The starting design was a 113-residue nanobody that sat against a helix and nearby loops of an RNA 2',3'-cyclic phosphodiesterase from Turicimonas. All structures, and all gains, losses and ties in binding, were computed rather than measured.

Target sequence: MESQPSNIMPSIRTFIAIPCPIEVQERLAKFGEEITEVNPKARLISPFNYHITLAYIGETDTTRVNEIKDLLSFKWEAESFWEINRLGAFSTHKIVYAAGPFSPAIEALGEKVRRLLRQNGFSFDDKPLRPHISLARKASVAPEISFEPIYMSIEKPELFQSGIKINNKLTYIKL

Starting nanobody, numbered sequentially along the chain: EVQLVESGGGVVQPGGSLRLSCVASRIDVSDSFMAWYRQTPGNQRDWLATITTGGYIYYADSVKGRFTVSRDNAKNTVYLQMNSLRPEDTALYYCRDMFSDYWGQGTLVTVSS

Folding the sequences together gives this model.
């Protein structure tokens, strides 16, 4: 039983994502100064929240959380890396992100997860997948910098809860 | 359960060509992402190419321009045409169904004079 406003409701906000490994978090976090230089009002995202979203479910009945976790128990060998080689911006949404070229593994996981959700009666935001790792909000301009590519292992997707603050910081919780 | 059987490996001289086949059962190759990987002893598998459900084909930089993927839905088979082979292409070559995450047994390609 939670003590926040959401504790009265039997739902939580969830999404399915590929987690960002610690060493990749550390490399990406170093872009924070460059992002802030060209976006003075930017709010940097905490590196422990970095991820690649595959499906945003949103309001989720807490009694069905274990069902979703069971859907994600499929076999997956992390035999591929994503070559993160650029920074970009979603100017309308004011997000600066890191990304790489087409990754067959990310796309396959995205399509698989979304098929599992549809087949089991879960709604999700079905906009086309645009793989990216958000680094900052209130940021409309990607810094123009070159950097050595960062290779991210493409791990099995996990279910996360959003909308939780720990020590007054937004924190995505692995369920 | 999904079964993938690779064939067509062998010994070839540098600059030569081989065509690998991956015959699938209990899935339709057109309804999955089908991929080719290769592995040398003591190393992890390296991704080479993927054909998507929509028929789009993507290649690793190391093989782009030399390798070609194709799919024959009637035979439920995916092919890897390998041209301009080099000694560093020597490896065990695997087919993978990325939706079920099943792998074939592999077929050995040796490029040597």
């Amino acid at each position: 039983m939670e003590s926040q406003p959401s504790n009265i409701m039997p739902s939580i906000r969830t999404f399915i994502a590929i987690p960002c490994p610690i060493e990749v978090q550390e490399r990406l976090a170093k872009f924070g100064e460059e992002i802030t230089e060209v976006n003075p009002k930017a709010r940097l995202i905490s590196p422990f929240n970095y991820h690649i979203t595959l499906a945003y479910i949103g309001e989720t009945d807490t009694t069905r959380v274990n069902e979703i976790k069971d859907l994600l128990s499929f076999k997956w060998e992390a035999e591929s890396f994503w070559e993160i080689n650029r920074l970009g911006a979603f100017s309308t949404h004011k997000i600066v992100y890191a990304a790489g070229p087409f990754s067959p593994a990310i796309e396959a996981l995205g399509e698989k997860v979304r098929r599992l959700l549809r087949q089991n009666g879960f709604s999700f935001d079905d906009k086309p997948l645009r793989p990216h790792i958000s680094l900052a909000r209130k940021a409309s301009v990607a810094p123009e910098i070159s950097f050595e590519p960062i290779y991210m292992s493409i791990e099995k997707p996990e279910l996360f809860q959003s909308g939780i603050k720990i020590n007054n910081k937004l924190t995505y919780i692995k369920l | 359960e999904v079964q993938l059987v690779e064939s067509g490996g062998g010994v070839v001289q540098p600059g030569g060509s081989l065509r690998l086949s991956c015959v699938a059962s209990r899935i339709d190759v057109s309804d999955s992402f089908m991929a080719w990987y290769r592995q040398t002893p003591g190393n992890q598998r390296d991704w080479l190419a993927t054909i998507t459900t929509g028929g789009y084909i993507y290649y690793a930089d190391s093989v782009k321009g030399r390798f070609t993927v194709s799919r024959d839905n009637a035979k439920n088979t995916v092919y890897l045409q390998m041209n301009s082979l080099r000694p560093e292409d020597t490896a065990l070559y695997y087919c993978r169904d990325m939706f079920s995450d099943y792998w074939g047994q592999g077929t050995l390609v040796t490029v040597s004079s």

The binder's Phe33, Met98 and Phe99 covered the target helix between Ala105 and Arg115, with Asp31 forming a salt bridge to Arg115. Its Trp47, Thr50 and Tyr58 met target Phe102 and Pro104, while its Arg45, Arg96, Asp101 and Trp103 engaged the stretch around target Glu77. Each mutant carried one or more swaps in the binder and was compared with the best design so far, from which it was made.

The first mutant, T50F, changed a CDR2 threonine that rested on target Pro104. Following this swap, the binder was predicted to bind far less tightly. No reliable pose emerged, perhaps because the ring needed more room than the site offered.

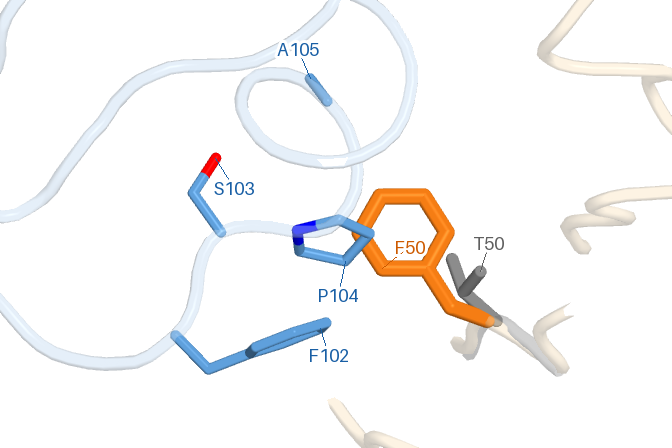
T50F overlaid on the earlier pose near target Phe102 and Pro104, with the old side chain gray, the new one orange and target residues blue. The close-ups each come from a single predicted structure, whose polar contacts are dashed; some don't hold up in repeat predictions, and the text doesn't count them.

Y58R/D101S replaced a CDR2 tyrosine lying against target Phe102 and a CDR3 aspartate that hydrogen-bonded to the backbone of target Lys75, Trp76 and Glu77, close to the latter's negative charge. This mutant far outperformed the start in prediction and became the best design so far. Arg58 still met Phe102, while Ser101 only grazed Trp76. The binder's other bonds to Glu77 disappeared, but its Phe33 and Thr53 reached target Glu111, and its Trp47 reached Phe102. Relief of charge repulsion may have helped, although neither swap was tested alone.

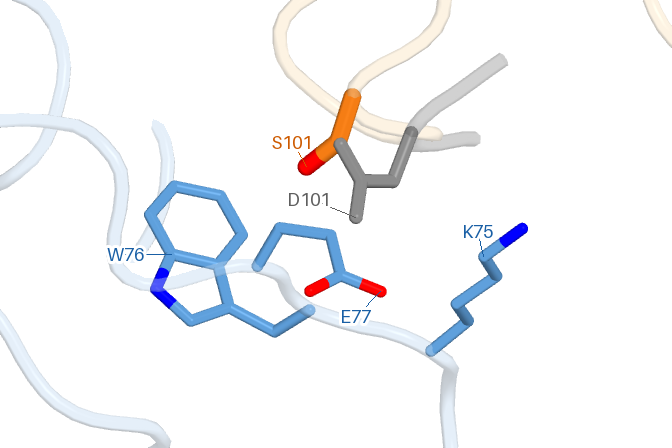
D101S beside target Lys75, Trp76 and Glu77.

T50M altered the threonine that now touched both Phe102 and Pro104 of the target. The predicted consequence was weakened binding. Met50 kept only Phe102, and binder Thr53 stopped packing against target Glu111, suggesting that the longer chain disturbed the fit of CDR2.

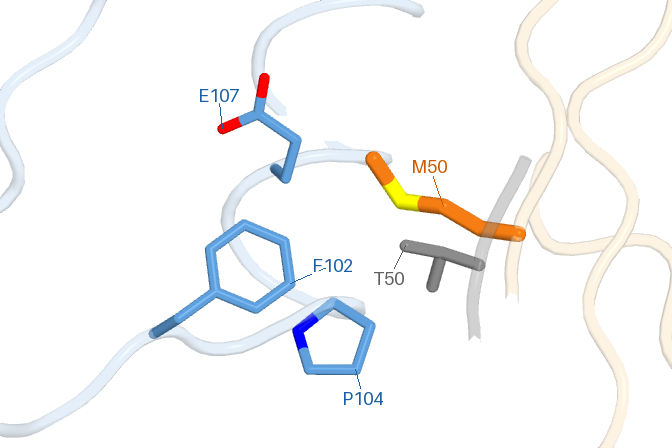
T50M near target Phe102, Pro104 and Glu107.

M98N changed a CDR3 methionine lying across target Pro104, Ala105 and Ala108. The modelled interface was much worse than that of the best design so far. The binder could not be placed with confidence; a short polar amide probably covered this nonpolar patch poorly.

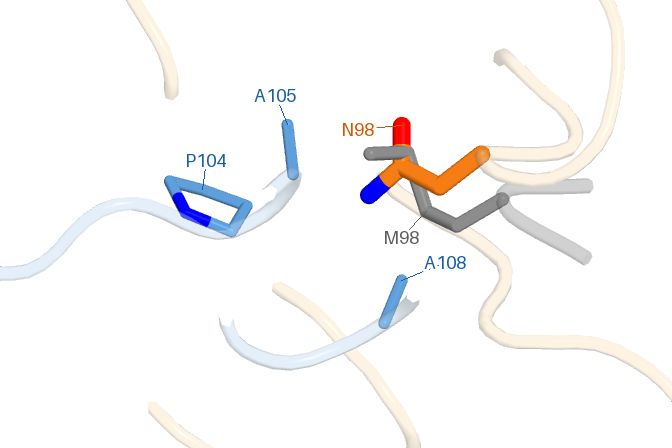
M98N facing target Pro104, Ala105 and Ala108.

R96Q removed the charge of a CDR3 arginine that now paired with target Glu79. The mutant was expected to bind about as tightly as the best design so far, and was not kept. Gln96 merely brushed Glu79, so the salt bridge apparently contributed little.

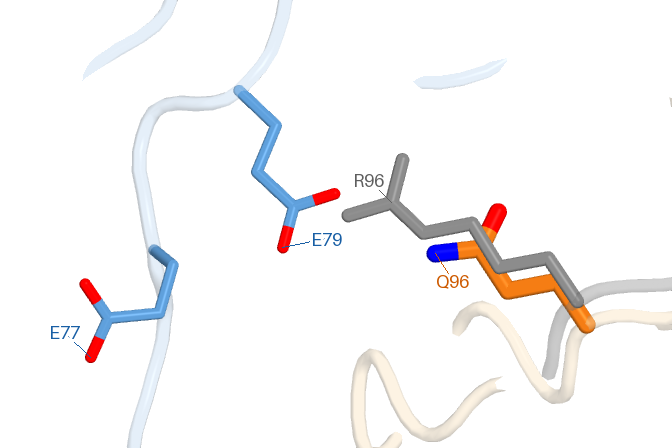
R96Q near target Glu77 and Glu79.

T50D put an acid in place of the threonine against target Phe102 and Pro104. The best design so far remained by far the better predicted binder. The mutant had no dependable pose, plausibly because a carboxylate is costly to bury against nonpolar rings.

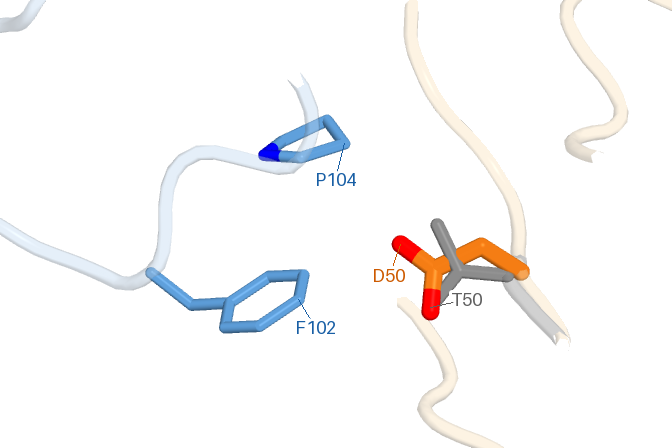
T50D overlaid on the earlier pose beside target Phe102 and Pro104.

F33L/S101H changed the CDR1 phenylalanine covering target Glu107, Ala108 and Glu111, along with the serine that grazed target Trp76. The computed result was greatly weakened binding. No trustworthy pose was found, and the loss could not be assigned to either swap.

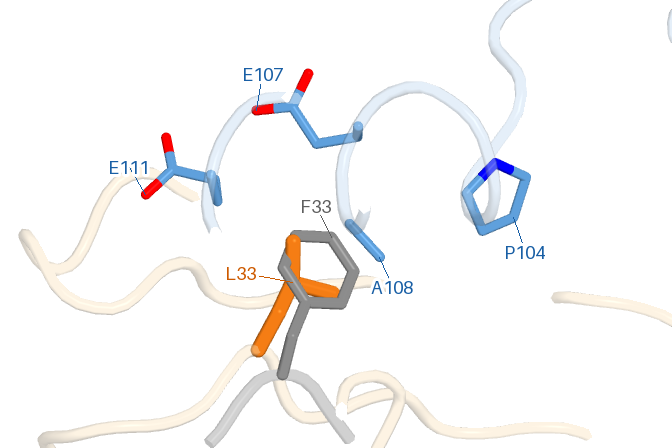
F33L near target Pro104, Glu107, Ala108 and Glu111.

T52V/F99Y altered a CDR2 threonine at the edge of target Glu111 and a CDR3 phenylalanine packed against target Ala108, Glu111, Lys112 and Arg115. The predicted interface was much poorer. Val52 made no stable contact, and Tyr99 kept the backbone hydrogen bond to Lys112 but lost Ala108. Binder Thr53 also let go of Glu111, and Met98 of target Ala105, so one or both swaps seemed to loosen the hold on the helix.

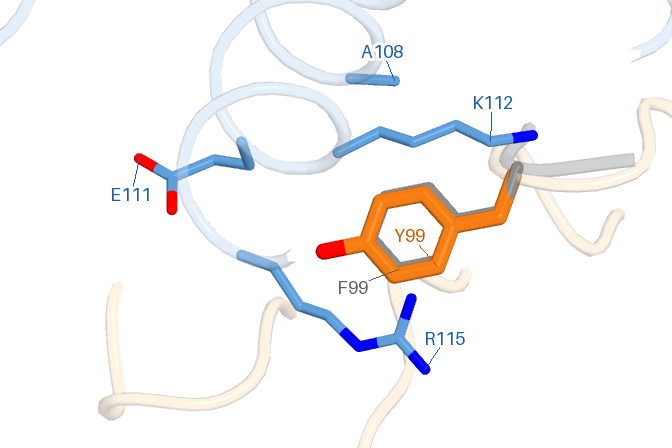
F99Y beside target Ala108, Glu111, Lys112 and Arg115.

R58Y/M98F restored the original tyrosine where arginine met target Phe102, and replaced the methionine over target Pro104, Ala105 and Ala108. With these swaps, binding was predicted to be far weaker. The pose was uncertain. A rigid ring may have suited the patch less than flexible methionine, but the reversion could also have been responsible.

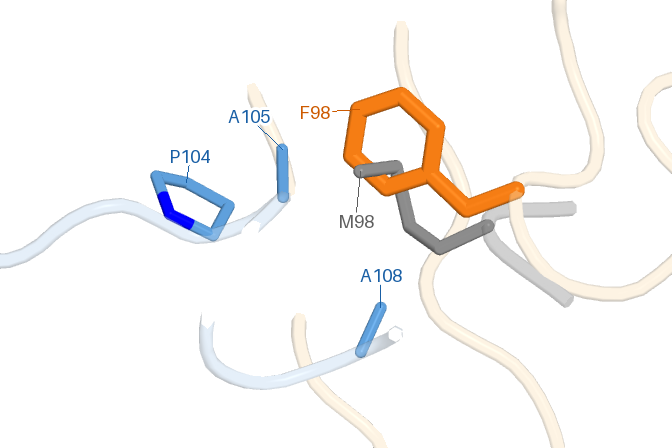
M98F facing target Pro104, Ala105 and Ala108.

F33H/T52P changed the phenylalanine on target Glu107, Ala108 and Glu111 and the threonine bordering Glu111. The best design so far stayed ahead in predicted binding. His33 still packed on Glu107 and Ala108, and Pro52 remained peripheral. Both His33 and the backbone of binder Gly54 gained hydrogen bonds to Glu111, which apparently did not offset reduced nonpolar packing or a constrained loop.

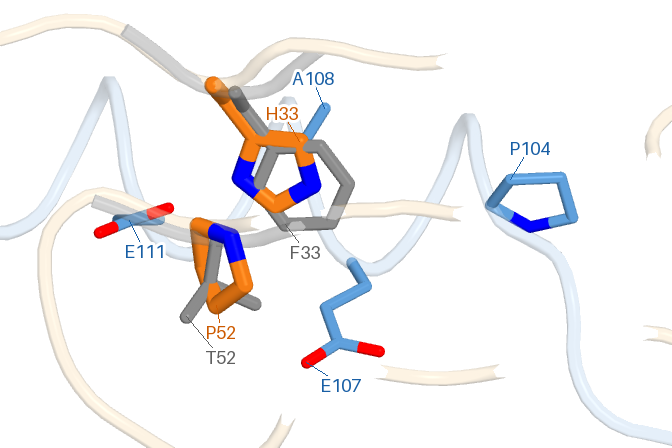
F33H/T52P near target Pro104, Glu107, Ala108 and Glu111.

F99W enlarged the ring lying on target Ala108, Glu111, Lys112 and Arg115. Predicted binding was preserved, and the swap was not carried forward. Trp99 covered the same residues and hydrogen-bonded to the backbone of Ala108 instead of to Lys112, while binder Thr53 lost its packing on Glu111. The site seemed to accept a larger ring without rewarding it.

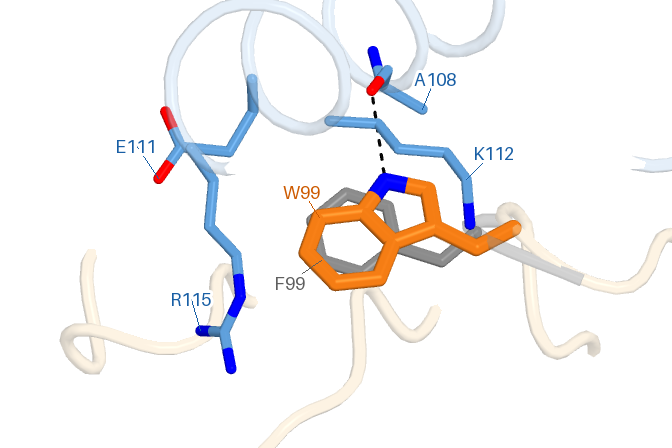
F99W beside target Ala108, Glu111, Lys112 and Arg115.

Y102H changed a binder CDR3 tyrosine with no consistent target contact. The modelled interface was about equal to that of the best design so far, which was retained. The histidine made no lasting contact either, as would be expected outside the interface.

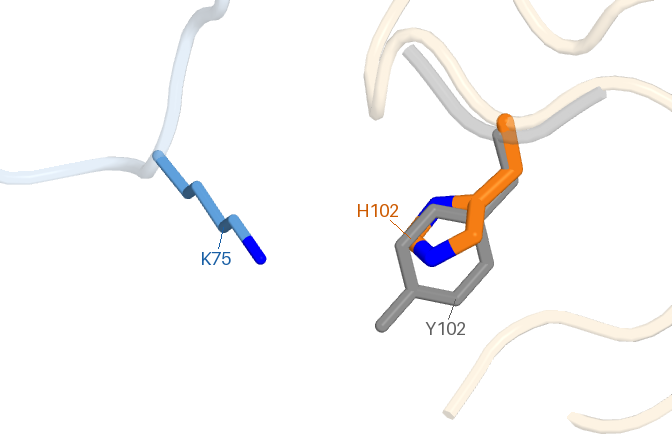
Y102H in the binder, shown with target Lys75.

F33Y added a hydroxyl to the ring on target Glu107, Ala108 and Glu111. After this swap, the binder was expected to bind much less tightly. Tyr33 and binder Thr53 both lost Glu111, and the binder's salt bridge to target Glu79 broke. The site may have been too closely fitted for an extra polar group.

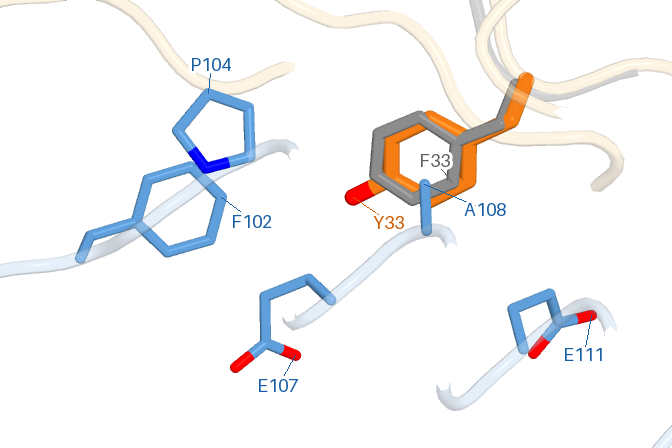
F33Y among target Phe102, Pro104, Glu107, Ala108 and Glu111.

F99D exchanged the ring against target Ala108, Glu111, Lys112 and Arg115 for a small acid. In prediction, the best design so far was much the stronger binder. No convincing pose remained. Despite the basic residues nearby, aspartate probably sacrificed broad packing and brought a like charge toward Glu111.

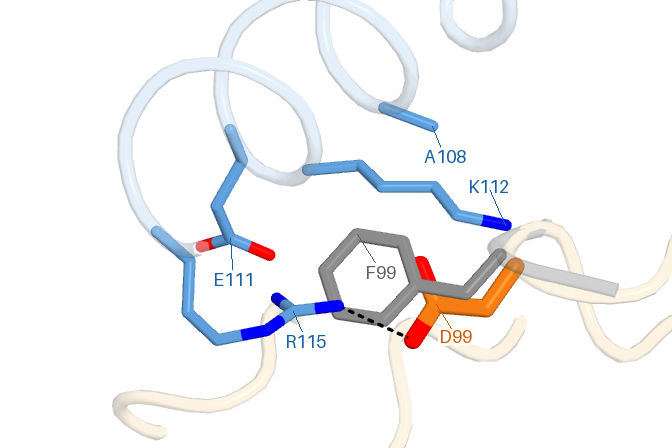
F99D beside target Ala108, Glu111, Lys112 and Arg115.

D31Y/R58W replaced the CDR1 aspartate paired with target Arg115 and the arginine on target Phe102. The predicted consequence was a large loss of binding. Tyr31 scarcely reached Arg115, whereas Trp58 spread over target Phe102, Pro104 and Glu107, and binder Arg45 gained a salt bridge to target Glu79. However, binder Phe33 lost Glu107 and Thr53 lost Glu111, so the added contacts may have displaced more useful ones.

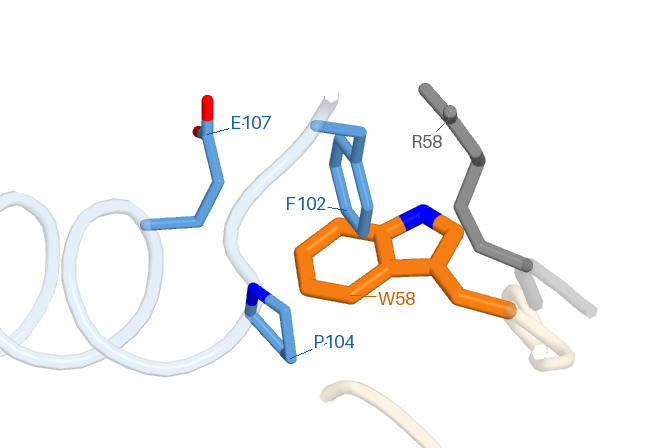
R58W near target Phe102, Pro104 and Glu107.

F33L/Y102F changed the ring over target Glu107, Ala108 and Glu111, together with the binder tyrosine that lay clear of the target. The computed interface was far worse. Leu33 touched the same three residues and the binder's new Phe102 made no steady contact, but its Thr53 lost packing on Glu111 and its Met98 on target Ala105. Since position 102 had tolerated histidine, leucine was the likelier cause, though this was not isolated.

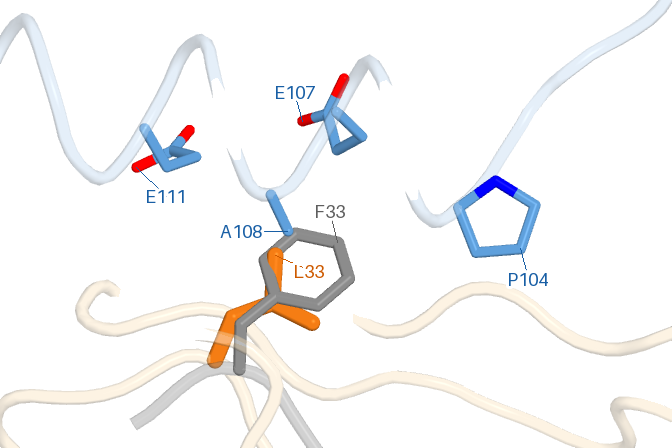
F33L beside target Pro104, Glu107, Ala108 and Glu111.

G54V/R58W altered a CDR2 glycine that skirted target Glu111 and the arginine against target Phe102. Following these swaps, the binder was predicted to bind far more weakly. It found no reliable pose, and either lost loop flexibility or the bulk of tryptophan could have contributed.

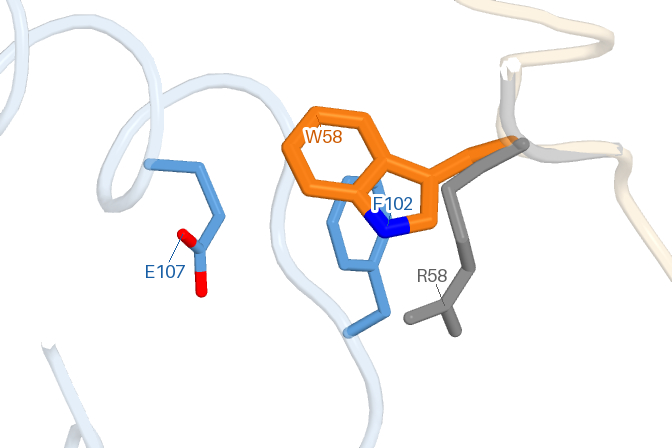
R58W overlaid on the earlier pose near target Phe102 and Glu107.

T52S removed a methyl group from the threonine at the margin of target Glu111. This mutant outperformed the best design so far in predicted binding and replaced it. Ser52 touched Glu111 just as lightly, so the contacts did not explain the gain.

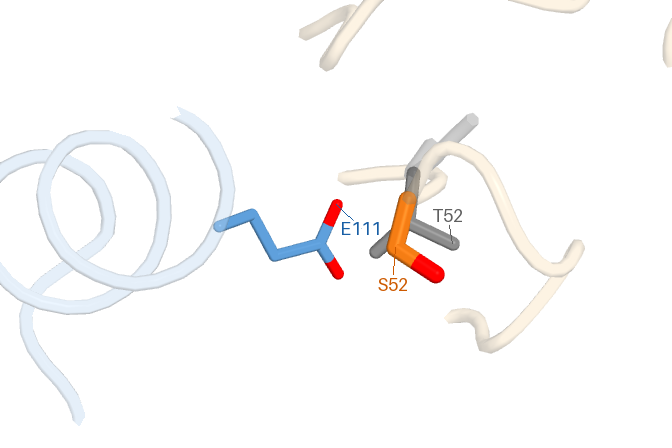
T52S beside target Glu111.

The best design overall therefore carried T52S/Y58R/D101S, had a confidently modelled interface, and was predicted to bind far better than the start.

Final sequence: EVQLVESGGGVVQPGGSLRLSCVASRIDVSDSFMAWYRQTPGNQRDWLATISTGGYIRYADSVKGRFTVSRDNAKNTVYLQMNSLRPEDTALYYCRDMFSSYWGQGTLVTVSS

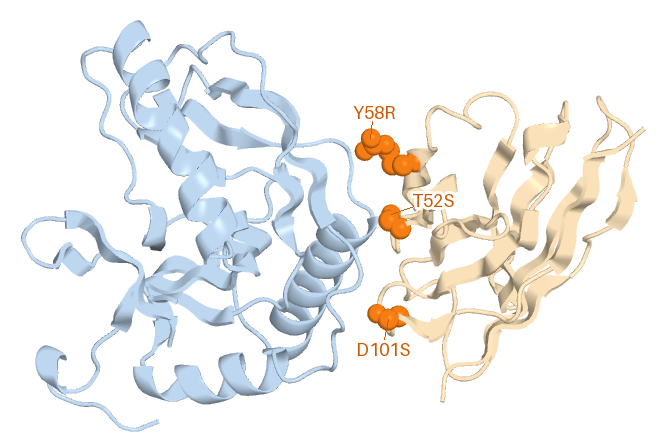
The final complex, with the target pale blue, the binder pale orange and the side chains that differ from the start as orange spheres.

For this target, the predictions favored close packing along the helix from Pro104 to Arg115, with the binder's Thr53 hydrogen-bonded to target Glu111. On the binder, they favored phenylalanine at 33, a flexible nonpolar methionine at 98, and phenylalanine or tryptophan at 99. Trp47 and Arg58 covered target Phe102, with a compact threonine preferred at 50 and serine at 52. Arginine at 58 and serine at 101, which removed an acid near target Glu77, were favored as a pair, whereas binder position 102 and the charge at 96 appeared to matter little. The changes to avoid were bulk or an acid at 50, a hydroxyl on the ring at 33, and short polar or acidic side chains in place of the nonpolar ones at 98 and 99.